The starting design is a 67-residue minibinder that lies along a strand of its target, a Beta-xylosidase C-terminal Concanavalin A-like domain-containing protein from Actinomycetes.

Target sequence: MTARRGWLTLRARGASPGAPDVTLVGRRQQHPSCQVRTLVDPTDGHGGLVVRLDGRHHYGIEAGGGEVRVVARIGSVLSTLATCPVGAGPVRLRIEVLAPSPGDWHPAKEPDLLRLGVEGPDGVFEVLAELDGRYLSTEVAGGFTGRVIGRYAARGTVAFDWFDYESR

Starting design: MLTMEELAEIIRENIGSAVIIIDPEGDKVRVTVEYEENGEEREAVAIVPSGKEVLEKAGINADALDN

The predicted pose of the binder on its target:
Amino acid sequence: MTARRGWLTLRARGASPGAPDVTLVGRRQQHPSCQVRTLVDPTDGHGGLVVRLDGRHHYGIEAGGGEVRVVARIGSVLSTLATCPVGAGPVRLRIEVLAPSPGDWHPAKEPDLLRLGVEGPDGVFEVLAELDGRYLSTEVAGGFTGRVIGRYAARGTVAFDWFDYESR
Amino acid sequence: MLTMEELAEIIRENIGSAVIIIDPEGDKVRVTVEYEENGEEREAVAIVPSGKEVLEKAGINADALDN
């Protein structure tokens, strides 16, 4: 494996039946509304950005094999919800987490919304999916402090040039 | 609570299947590693000066860990 200067490089063993094996480097979500962005090179693997409550509850935007995919795990259900072809080389990915209102947010009444997609060179966000944040809710993880947001590799070797977390 | 060296060894032994969580802890960071050992889920934690340093000790190229 050739080290890539100026990048974060993650390796994964690939998915196995019944439980995907991934390598994830992340941080806890610390704001009700936030966004994360990365430049990922999926040439030798599959990986991207994920918002993870636990191994069975997570939403991700994954690049690899010439495409970007929105992938969701909710308990025993694992599904690809959207795909978009992409050219060779690095891809910009973004996840936005949008709380319904400051001060009125409550998971049981109004969940947050997660928008997952790609970003063009001009910075325009192309949303591939909008997902209900209830399934990554505070009832399981103790509020927003329980979710992990980060970069991951699901198969092969995946490199990331930068990662940006912003409150909104 | 582990040393940096002990945590890095756990990460190194579990490359390909580790969940590594790096959070602020005062002027240091709290690094939590979720991994599997003998079919059971495990958690290891250290408070260290640098998340980049522990990842590099574990053999992960972490040049762009922080923006």

Every structure and binding outcome here comes from computation, not experiment. Target residues are always marked as such; all others are the binder's.

In the binder's first strand, A18, I20 and I22 pair with the backbone of target V22, L24 and G26. D23 and E34 form salt bridges with target R28 and R52, respectively. The tail, N61 to N67, follows target R4 to T9 and reaches target R151 and F163. Each mutant is made from the baseline, the best design so far.

The first mutant combines I21W and A62S. I21 rests against target R28 and V148, while A62 grazes target W7 and L8. Under these swaps, predicted binding is far worse. No reliable pose emerges. Tryptophan may be too bulky, though its effect cannot be separated from the serine's.

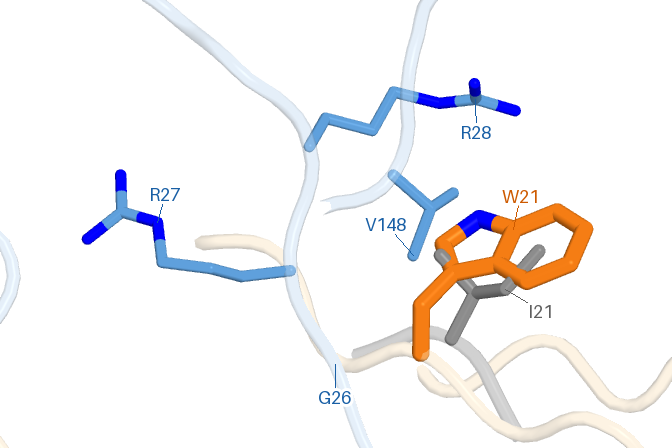
I21W beside target R28 and V148, with the old side chain gray, the new one orange and target residues blue. In every panel, a dashed line is a polar contact in that particular model; the description keeps to bonds found in a majority of the models.

G16S and I22V alter a loop glycine and a strand residue whose backbones bond to target T23 and G26. Against the baseline, the prediction comes out worse. V22 keeps its bond, but S16 loses its own, and A18 switches partners to target D21 and T23, suggesting a slipped strand pairing.

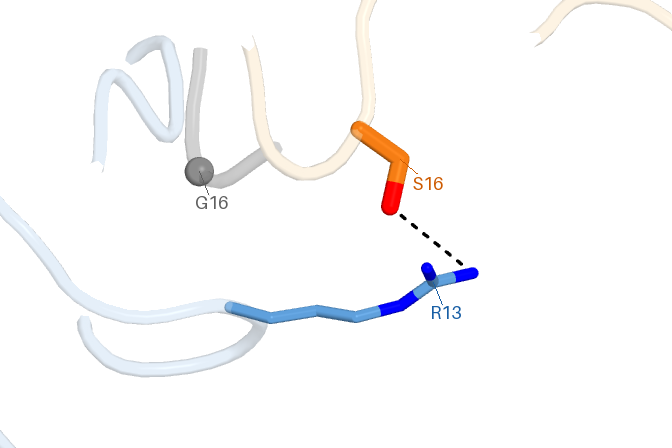
G16S near target R13, with the old binder overlaid on the new pose.

N61E and N67Q lengthen two tail residues: N61 bonds to target R4 and T9, and N67 to target F163. The computed change in binding is a decrease. E61 holds target T9 but releases target R4, and Q67 leaves target F163. The longer side chains may overshoot their backbone partners.

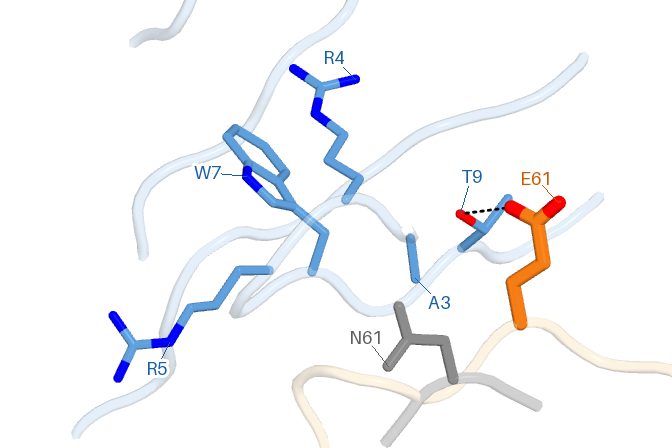
N61E beside target R4 and T9.

A18V and L65V change residues that use their backbones, A18 with target V22 and L24, and L65 with target R151. This variant is predicted to enhance affinity and becomes the baseline. V18 keeps its pairing and adds packing against target T23, while V65 only brushes target F163. Valine's preference for strands may help at position 18, but neither swap is tested alone.

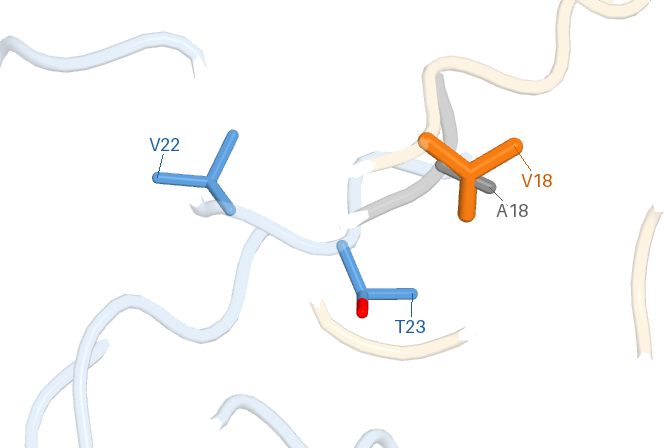
A18V beside target V22 and T23.

L55I reshapes a second-helix residue that leans on target V25. Predicted binding moves sharply downward. I55 hardly reaches that valine, and the tail loses contacts with target W7. Branching nearer the backbone may disturb how the helix sits.

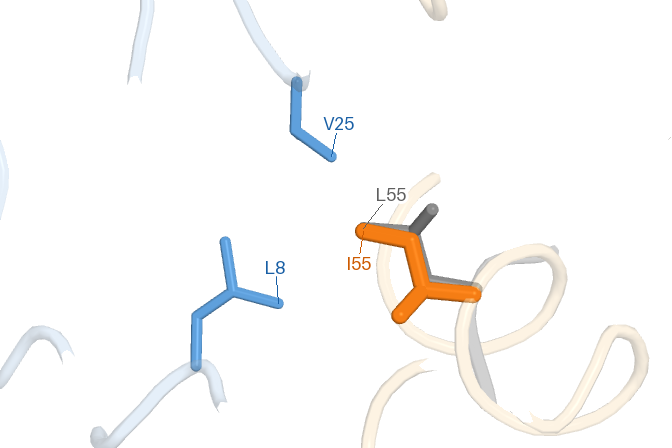
L55I near target L8 and V25.

I15H and L55D replace I15, which contacts target R11 and R13, and the leucine against target V25. Relative to the baseline, this is modelled as a poorer binder. Neither new residue keeps a steady contact and the pose shifts, plausibly because hydrophobic packing is lost.

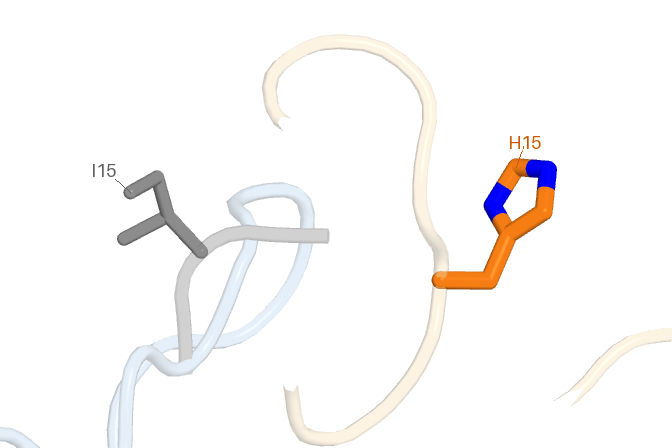
I15H, with the old binder overlaid on the new pose and no target residue close enough to draw.

G16S returns with I21H. G16 bonds to target V22 and T23, and I21 lies against target R27, R28 and V148. With this pair, binding is expected to be much worse. H21 keeps those neighbors, but S16 loses both bonds. The repeated loss suggests serine suits this loop poorly, though histidine may contribute.

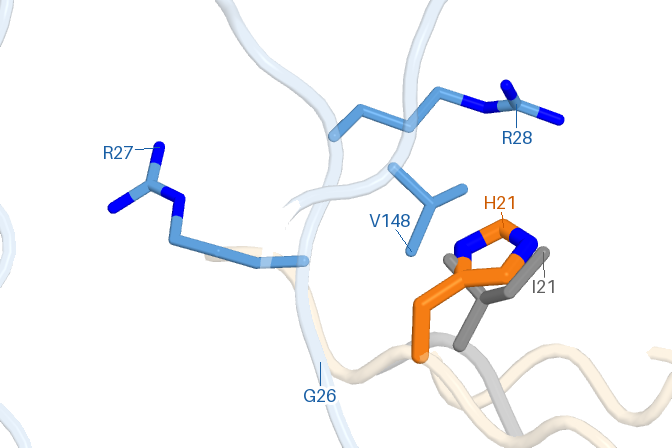
I21H among target R27, R28 and V148.

M4Q changes a first-helix residue with no lasting target contact, and A64G removes a methyl group beside target W7. Compared with the baseline, the prediction is better, and both swaps carry forward. Q4 stays off the interface, while the G64 backbone bonds to target R151. Tail flexibility may help, but the contacts do not settle the cause.

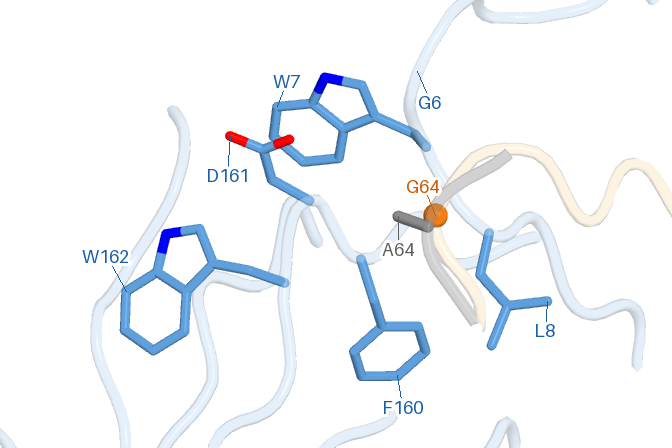
A64G near target W7 and W162.

N61S shortens the residue bonded to the backbones of target R4 and T9. Predicted binding decreases. S61 keeps the bond to target T9 and touches target A3, but seems too short to reach target R4.

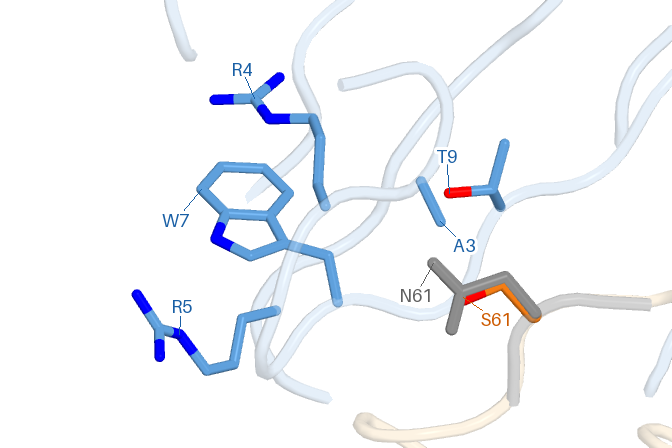
N61S beside target A3, R4 and T9.

V19I and L55F enlarge V19, which sits on target L24, and L55, now only skimming target V25. The variant is predicted to lower affinity greatly. I19 adds contact with target R52 and F55 packs against target V25, yet the salt bridge from E34 to target R52 disappears. The extra bulk may displace more useful contacts.

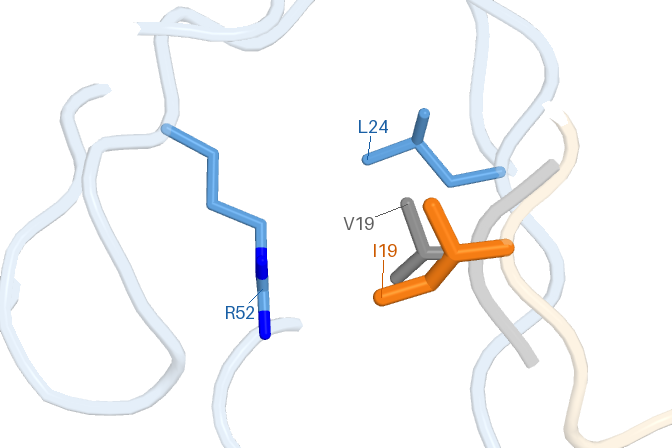
V19I beside target L24 and R52.

P24A and N61Y replace a proline grazing target Q30 and the asparagine bonded to target R4 and T9. Computed binding heads steeply downward. A24 has no stable contact, and Y61 trades its hydrogen bonds for packing along target G6 to L8. The ring probably pushes the tail out of place.

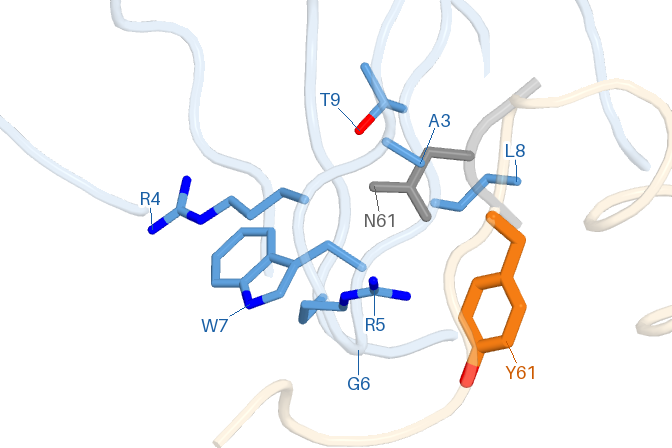
N61Y along target G6, W7 and L8.

N61D puts a charge on that same link to target R4 and T9. Relative to the baseline, it makes a better predicted binder and is kept. D61 retains both bonds and adds packing against target A3, while D63 regains its pairing with target W7. Aspartate preserves asparagine's length, unlike serine, glutamate or tyrosine, and its charge likely suits nearby target R4 and R5.

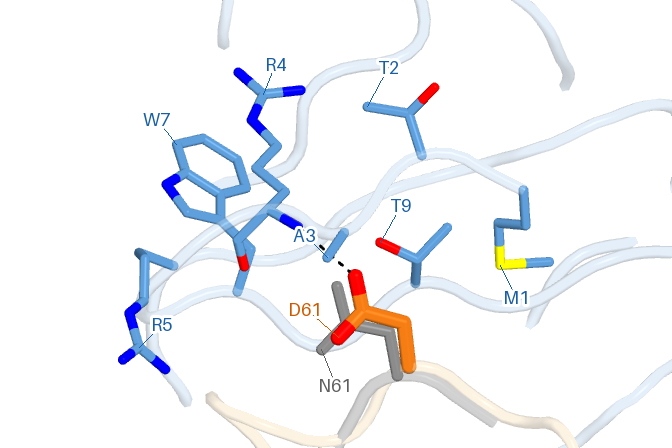
N61D beside target A3, R4, R5 and T9.

G16H and I60Y place rings at the glycine bonded to target V22 and T23 and at a loop residue lightly touching target L8 to L10. Under these swaps, modelled binding is far worse. H16 packs along target R11 to R13 and Y60 against target L8 and L10, but I15 loses its contacts, and loop bonds to target V22 vanish. As with serine, the loop may lack room for a side chain at position 16.

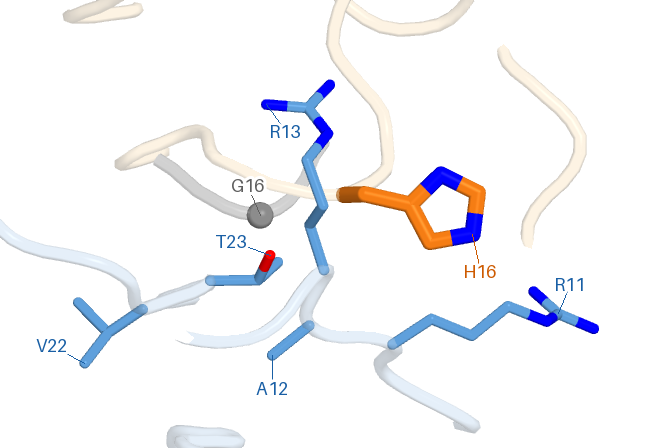
G16H near target R11, R13 and T23.

N14Q extends a first-helix residue that just reaches target R13. Against the baseline, the prediction comes out far worse. Q14 touches just as lightly, while I15 and G16 lose contacts. Its own contacts do not explain so large an effect.

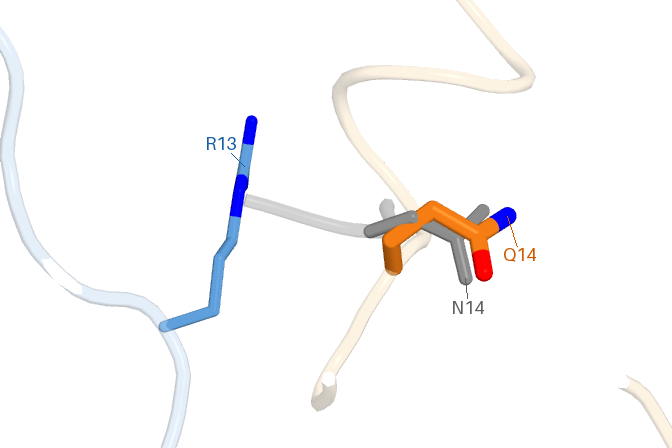
N14Q near target R13.

V19W enlarges the strand residue lying against target L24 and R52. The expected change in binding is a large decrease. W19 keeps both and reaches target G55, but D61 and D63 lose contacts with target A3 to R5. Bulk on the strand may unseat the tail.

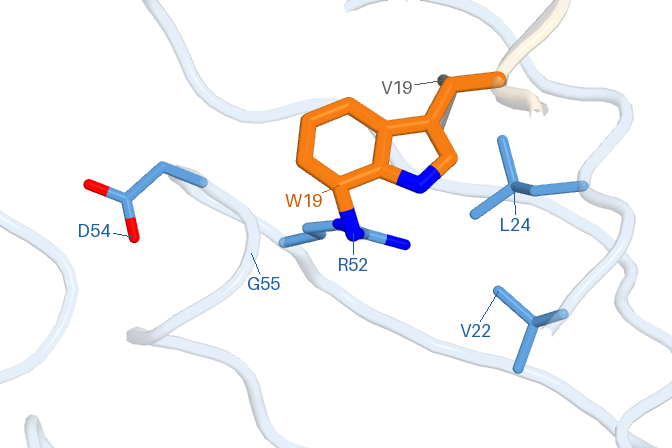
V19W among target L24, R52 and G55.

V65E adds an acid where valine touches target L8 and bonds through its backbone to target R151. This variant is computed to lower affinity. E65 forms a salt bridge with target R151, but N67 loses target G6, D161 and W162. The new bridge seems to come at the expense of the tail's tip.

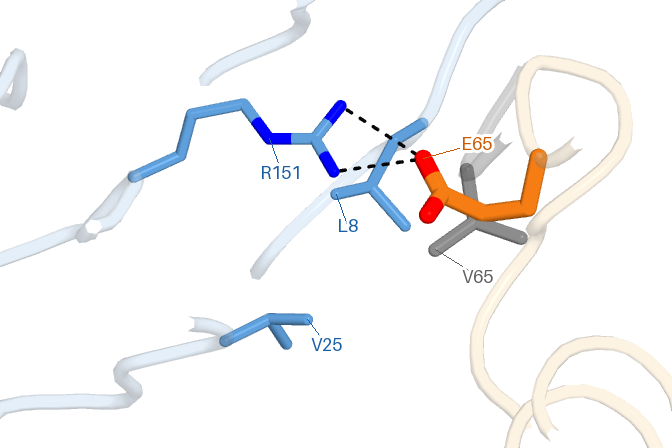
V65E beside target L8 and R151.

I22H and D63H alter the strand residue paired with target G26 and the tail residue gripping target R5 to W7. Predicted binding falls sharply. Both positions lose their hydrogen bonds, and the pose shifts so that V19 pairs with target L24 and G26. Either histidine could be responsible.

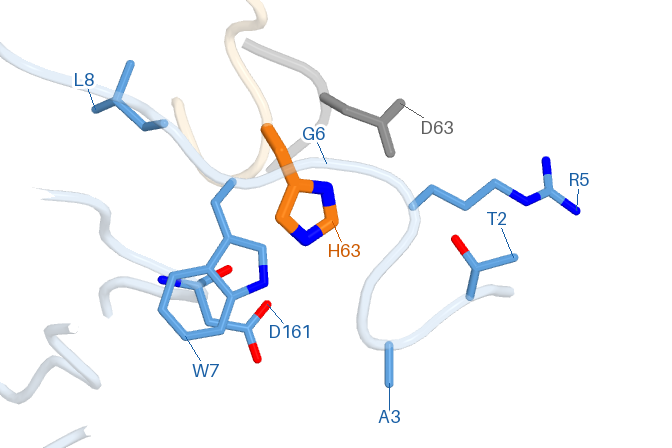
D63H near target R5, G6 and W7.

I20L and I22F replace two isoleucines paired with target G26; I20 also contacts target L24 and V25. Relative to the baseline, this is a much poorer binder in the prediction. Both keep their backbone bonds, and F22 adds packing against target V25, but I15, S17 and V18 lose contacts. Removing two beta-branched residues may loosen the strand.

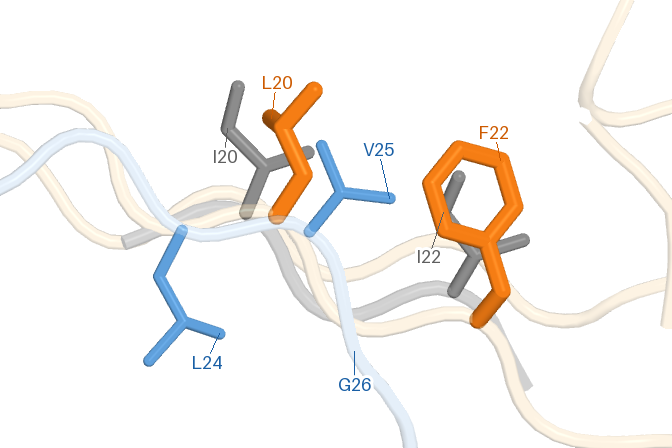
I20L and I22F along target L24, V25 and G26.

D61N and N67Q change D61, which contacts target A3, R4 and T9, and N67, which holds target G6 and D161 to F163. With these swaps, predicted binding is worse. N61 keeps its hydrogen bonds but loses target A3, and Q67 has no steady partner. Undoing N61D probably costs something, and glutamine again appears to fit the tip poorly.

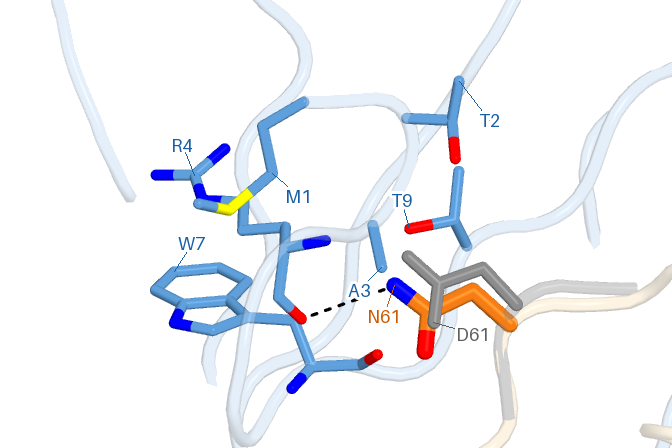
D61N beside target A3, R4 and T9.

The best design overall carries M4Q, A18V, N61D, A64G and L65V. It is predicted to bind far better than the start, with a confidently modelled interface.

Final design: MLTQEELAEIIRENIGSVVIIIDPEGDKVRVTVEYEENGEEREAVAIVPSGKEVLEKAGIDADGVDN

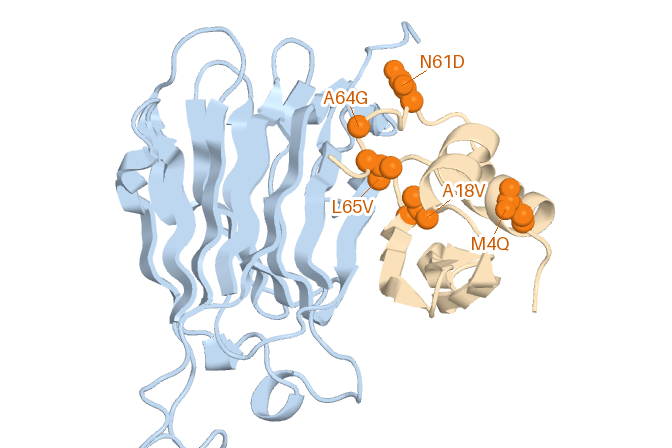
The final complex, with the target pale blue, the binder pale orange and side chains that differ from the start as orange spheres.

Against this target, the predictions favor a strand paired with target V22 to G26, with valines at 18 and 19 and isoleucines at 20 to 22. They favor leading into it with N14, hydrophobic I15 and G16, and keeping leucine at 55 near target V25. Acids at 23 and 34 meet target R28 and R52, though neither is varied. In the tail, they favor short hydrogen-bonding side chains, most clearly aspartate at 61, along with D63 and N67, and they accommodate compact G64 and V65.

The predictions disfavor mutants with rings on the strand, a side chain at 16, longer residues at 61 or 67, or glutamate at 65, although several of these lessons rest on paired swaps. Added packing or a new salt bridge tends not to pay when it disturbs the hydrogen bonds aligning the strand and tail.